The target is a bacterial DUF503 domain-containing protein, and the sequence here may cover just one domain of it. The binding site is a face of its beta sheet, together with the end of an adjoining helix, a short loop and both ends of the chain.

Target sequence: MHAAALRVELRIPEARSLKAKRRVLQSVVSELRNRMSLSVAEIDHHDEWQRSTVGVAIVAGGNADLEKRIAAVRRMLSERVDLELLEIVLSHLEDPE

The binder is a 63-residue minibinder that lays two helices across this site.

Starting design: NNEEEREKMRKILQRRLKIFLETKEILEKQLARAGGRLRKFFEFALKIVKLTIAETREALKKV

Nothing here is measured: the structures are computed, and each binding change reflects how a prediction model rates that variant's interface. Every variant is made from, and compared with, the best design so far, which I'll call the working design.

The first mutation is T to F at position 52, in the binder's second helix, where threonine sits against target R33 and S39 and hydrogen bonds to the backbone of target V40. The variant is predicted to bind much worse. The model cannot place it reliably, probably because the ring is too bulky and has no hydroxyl for that bond.

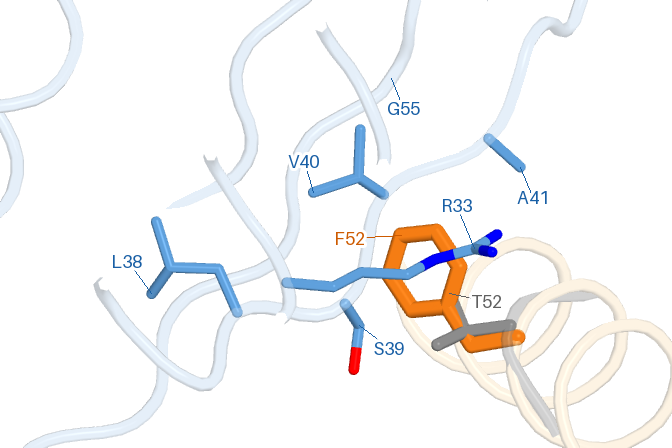
T to F at position 52, overlaid on the earlier pose, with the old side chain gray, the new one orange and target residues including R33, S39 and V40 blue. These views use one predicted model apiece and draw its polar contacts as dashes; the discussion ignores those that don't recur across predictions.

A to G at position 45 changes a second-helix alanine that only grazes target A57. This one is predicted to bind worse. No dependable pose emerges, but glycine may loosen the helix or leave a small gap.

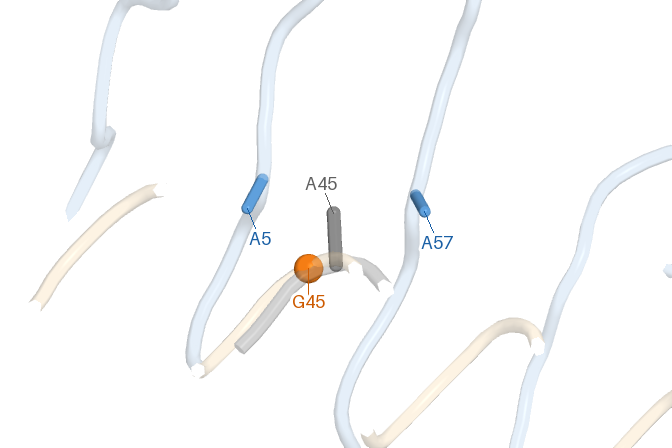
A to G at position 45, with target A5 and A57.

Farther along that helix, E to W at position 55 replaces a glutamate that lies against target R33 and forms a salt bridge with it. Predicted binding is far worse. The binding mode becomes uncertain, and both the lost charge and the added bulk are plausible causes.

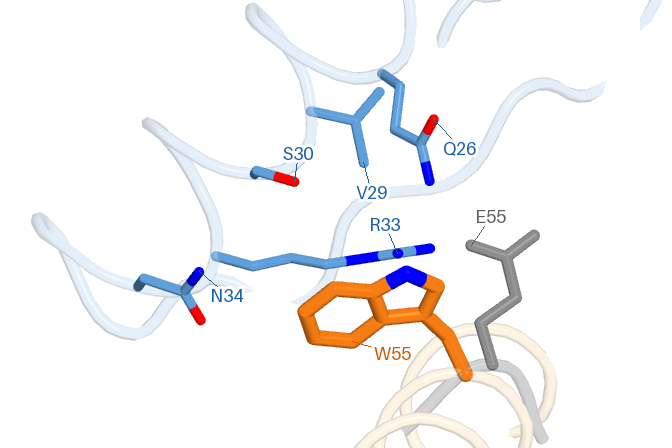
E to W at position 55, near target Q26, S30 and R33.

F to W at position 44 alters a second-helix ring that rests on target A5, R7 and I43. The binder is predicted to bind much worse with tryptophan. There is no trustworthy pose to inspect, though the larger ring may simply not fit this patch of sheet.

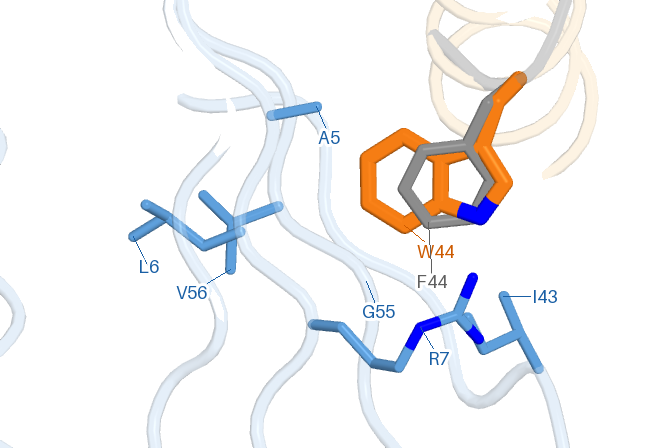
F to W at position 44, overlaid on the earlier pose, with target A5, R7 and I43.

In the first helix, Q to M at position 30 swaps out a glutamine that touches target M1. This variant is predicted to bind much better and becomes the working design. The methionine keeps that contact and reaches target A3, while binder I19 picks up target S37 and binder I26 picks up target V59. A flexible nonpolar side chain likely suits this greasy corner better than an amide, helping the helix settle against the target.

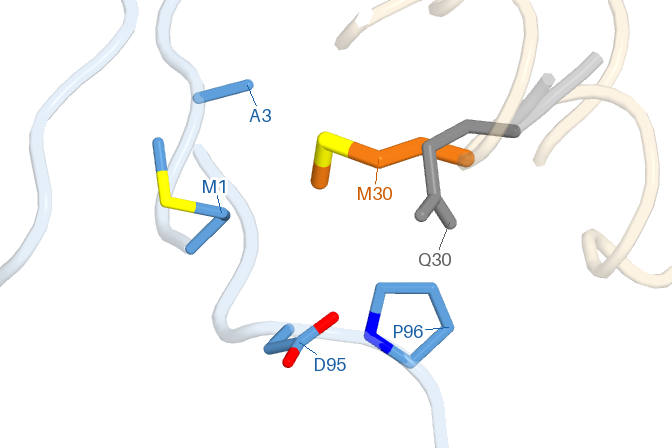
Q to M at position 30, with target M1, A3, D95 and P96.

T to M at position 52 replaces the threonine that contacts target R33 and S39 and bonds to the V40 backbone. The prediction is much worse binding. No convincing complex forms in the model, which suggests that a long side chain without a hydroxyl is a poor fit even when flexible.

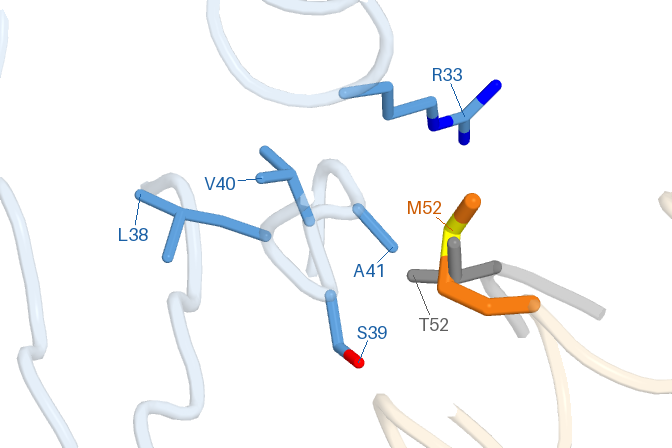
T to M at position 52, with target R33, S39 and V40.

F to M at position 44 exchanges the ring lying on target A5, R7 and I43 for a flexible nonpolar chain. The result is predicted to bind far worse. Methionine only skims target R7, and a new contact between binder M30 and target D95 does not compensate. Hydrophobicity alone seems insufficient here, perhaps because it takes a flat ring to span all three residues.

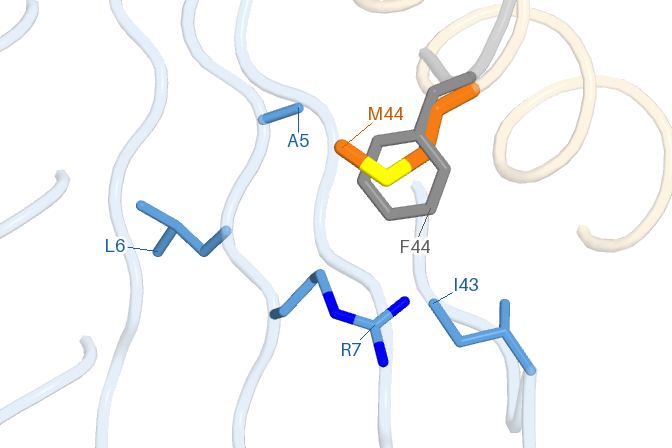
F to M at position 44, with target A5, L6, R7 and I43.

A to Y at position 45 puts an aromatic ring where alanine lightly brushes target A57. It is predicted to bind far worse. The model finds no reliable placement, plausibly because the helix runs too close to the sheet for a ring. Taken with glycine, this suggests that even a residue with little contact can have a narrow size requirement.

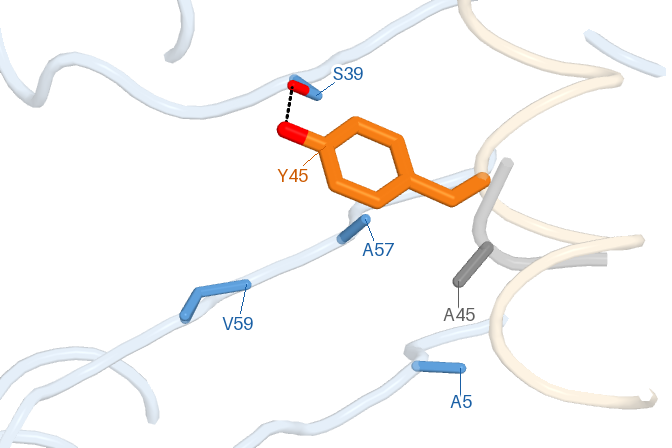
A to Y at position 45, with target A5, S39, A57 and V59.

Early in the second helix, F to H at position 41 changes a ring that covers target A3, A4, A5, S91 and L93. With histidine the design is predicted to bind much better, so the mutation joins M30 in the working design. Histidine keeps only target S91 and L93, while binder L38 gains target E94 and D95. The smaller, more polar ring may let this end of the binder sit closer to the target's tail, though the contacts don't fully explain so large a gain.

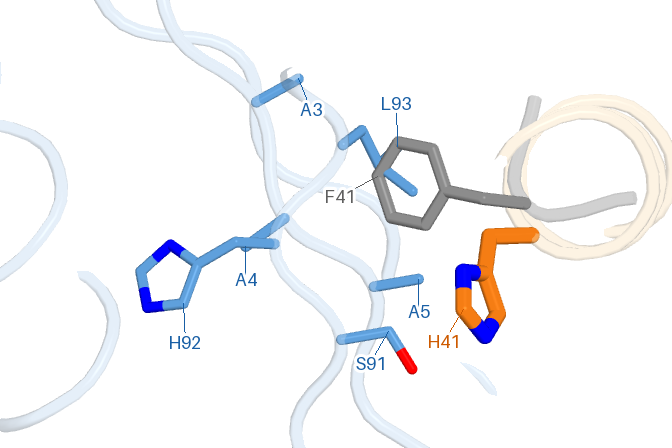
F to H at position 41, with target A3, A5, S91 and L93.

T to S at position 52 removes a methyl group from the threonine that touches target R33 and S39 and bonds to the V40 backbone. This variant is predicted to bind worse. Serine holds the hydrogen bond but gives up the packing. Elsewhere, binder R16 shifts from packing on target N34 toward the like-charged target R33, binder F20 gains target S39, and binder L38 loses target D95. The methyl probably helps seat the helix in a way the hydroxyl alone cannot.

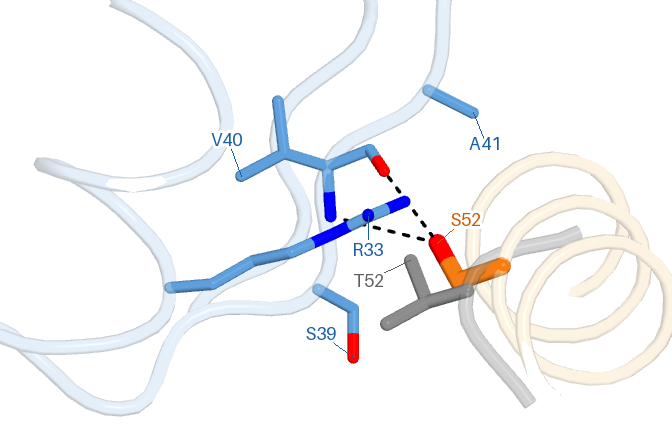
T to S at position 52, with target R33, S39, V40 and A41.

E to D at position 55 shortens the acidic side chain paired with target R33. Predicted binding is about the same, and the working design keeps glutamate. Aspartate makes both the contact and the salt bridge, so charge appears to matter more than exact reach.

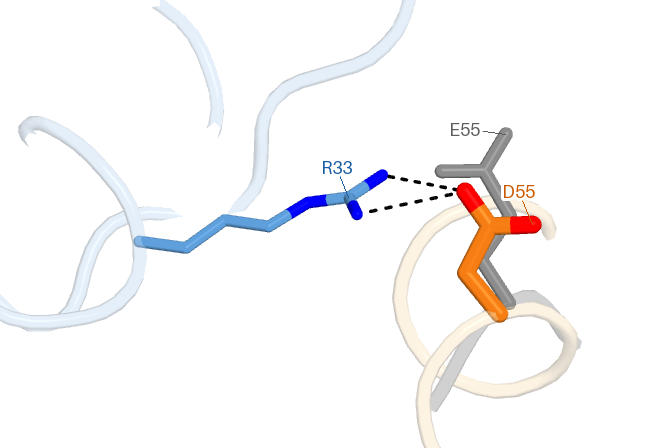
E to D at position 55, with target R33.

F to Y at position 42 adds a hydroxyl to a second-helix ring that leans on target L93. The two versions are predicted to bind about equally, and phenylalanine stays. Tyrosine meets the same leucine, and its hydroxyl seems neither to help nor to get in the way.

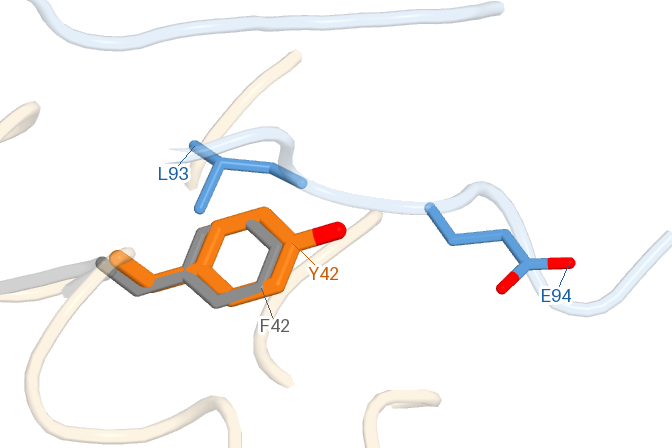
F to Y at position 42, with target L93 and E94.

Midway along the second helix, V to Y at position 49 replaces a valine in contact with target S39. The variant is predicted to bind far worse. Tyrosine touches both S39 and A57 on the target, but binder I26 loses target V59 and binder L38 loses target D95. The ring likely acts as a wedge, gaining a local contact at the expense of the wider fit.

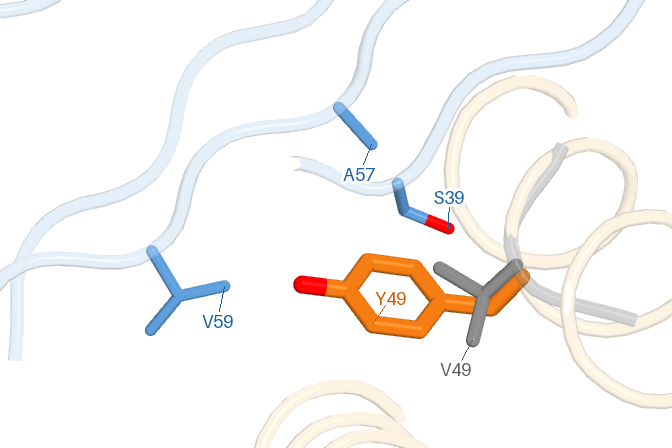
V to Y at position 49, with target S39, A57 and V59.

I to L at position 19 moves the branch point of a first-helix side chain that rests on target S37. Predicted binding is essentially unchanged, so isoleucine is retained. Leucine reaches the same serine, suggesting that this loop contact is not fussy about branching.

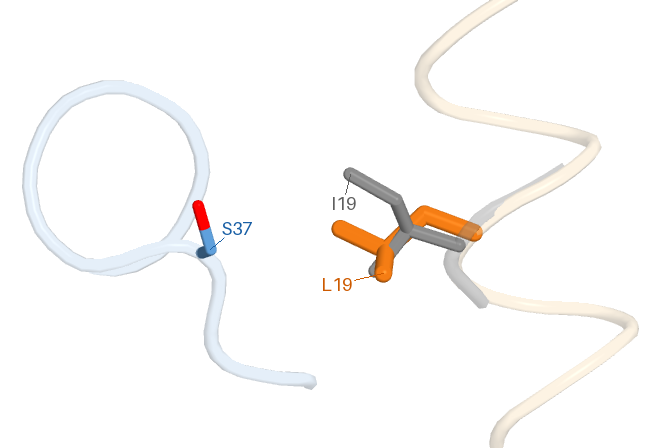
I to L at position 19, with target S37.

T to V at position 52 puts a methyl in place of the hydroxyl on the threonine that meets target R33, S39 and the V40 backbone. This one is predicted to bind much worse. Valine lies against all three residues but makes no hydrogen bond. Binder R16 stops packing against target N34 and binder L38 leaves target E94 and D95, although the binder's own R33 gains a salt bridge to target D95. Since valine is nearly the same shape as threonine, the missing bond to the strand's backbone is the likely cause.

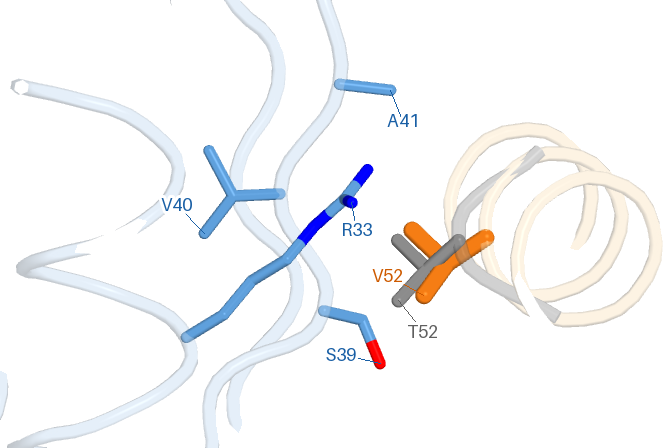
T to V at position 52, with target R33, S39, V40 and A41.

F to R at position 44 brings a long, charged side chain to the spot where phenylalanine covers target A5, R7 and I43. Binding is predicted to be far worse. The arginine finds no stable partner on the target. Binder T23 loses target V59, and along the target's tail binder L38 lets go while binder M30 and R33 make new contacts. A positive charge probably sits badly on a largely nonpolar patch beside target R7.

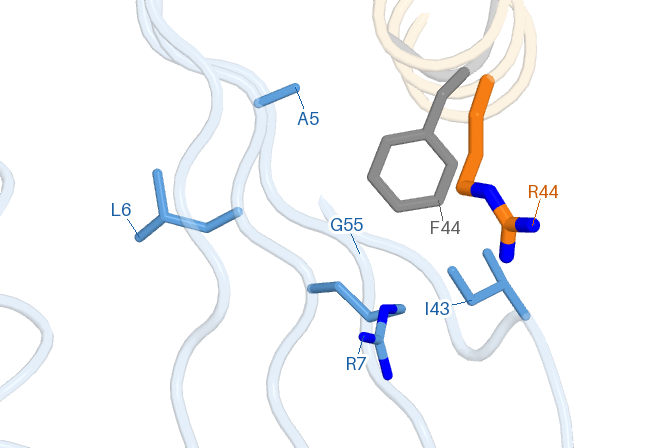
F to R at position 44, with target A5, R7 and I43.

E to Y at position 55 substitutes a neutral ring for the glutamate that bridges to target R33. The variant is predicted to bind worse. Tyrosine still lies against that arginine, but the salt bridge is gone and binder F20 also loses touch with it. Together with aspartate and tryptophan, this points to negative charge as the useful feature.

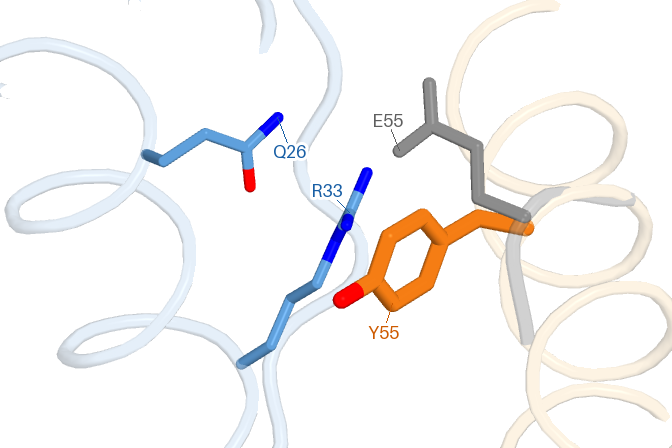
E to Y at position 55, with target Q26 and R33.

In the first helix, R to N at position 16 replaces an arginine that both leans on and hydrogen bonds to target N34. It is predicted to bind better and is carried into the working design. Asparagine keeps a hydrogen bond to N34, while binder I12 now touches that residue and binder R15 bonds to its backbone. Binder F20 gains target S39, and binder L38 loses target D95. A short neutral side chain may let the helix draw closer, and it removes a positive charge from the neighborhood of target R33.

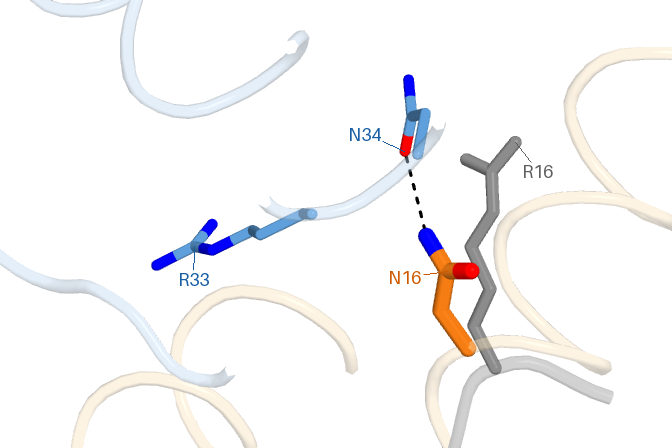
R to N at position 16, with target R33 and N34.

One turn along, F to N at position 20 changes a ring that contacts target R33, L38 and S39. The variant is predicted to bind about as well as the working design, which keeps phenylalanine. Asparagine trades that packing for a hydrogen bond to target S39, and the two seem roughly to balance.

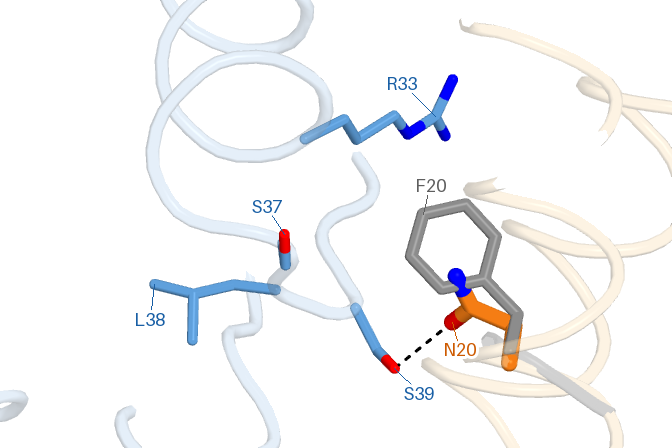
F to N at position 20, with target R33, S37, L38 and S39.

The best design overall carries Q to M at position 30, F to H at position 41 and R to N at position 16. It is predicted to bind much better than the starting design, and its interface is modeled with confidence.

Final design: NNEEEREKMRKILQRNLKIFLETKEILEKMLARAGGRLRKHFEFALKIVKLTIAETREALKKV

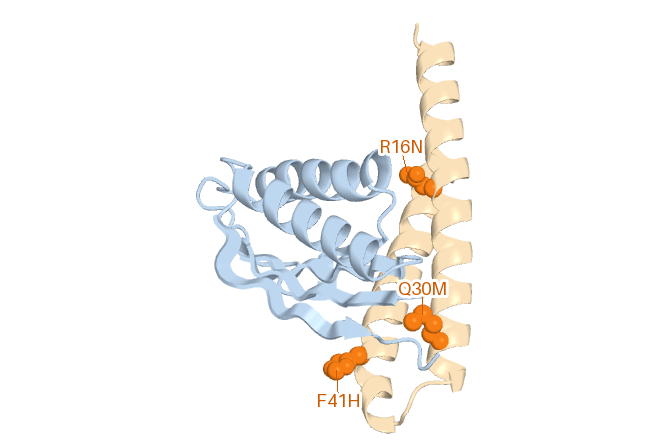
The whole final complex, with the target pale blue, the binder pale orange and the side chains that differ from the start as orange spheres.

For this target, the predictions favor a second helix that fits closely against the sheet. Position 52 prefers threonine, apparently for both its hydroxyl, which bonds to the target V40 backbone, and its methyl. Position 44 prefers phenylalanine over target A5, R7 and I43, and position 55 an acid of either length opposite target R33. Alanine at 45 and valine at 49 keep this face compact, and histidine does much better than phenylalanine at 41. Binder I48 also sits at the center of the interface, though no variant tests it.

On the first helix, the predictions favor methionine at 30 against target M1 and A3, and a short, neutral hydrogen-bonding residue at 16 beside target N34. There is some freedom at 19 and 20, as there is at 42 on the second helix. What they disfavor is bulky rings at 45, 49, 52 and 55, glycine at 45, losing the hydroxyl at 52 or the charge at 55, and a larger, more flexible or positively charged side chain at 44.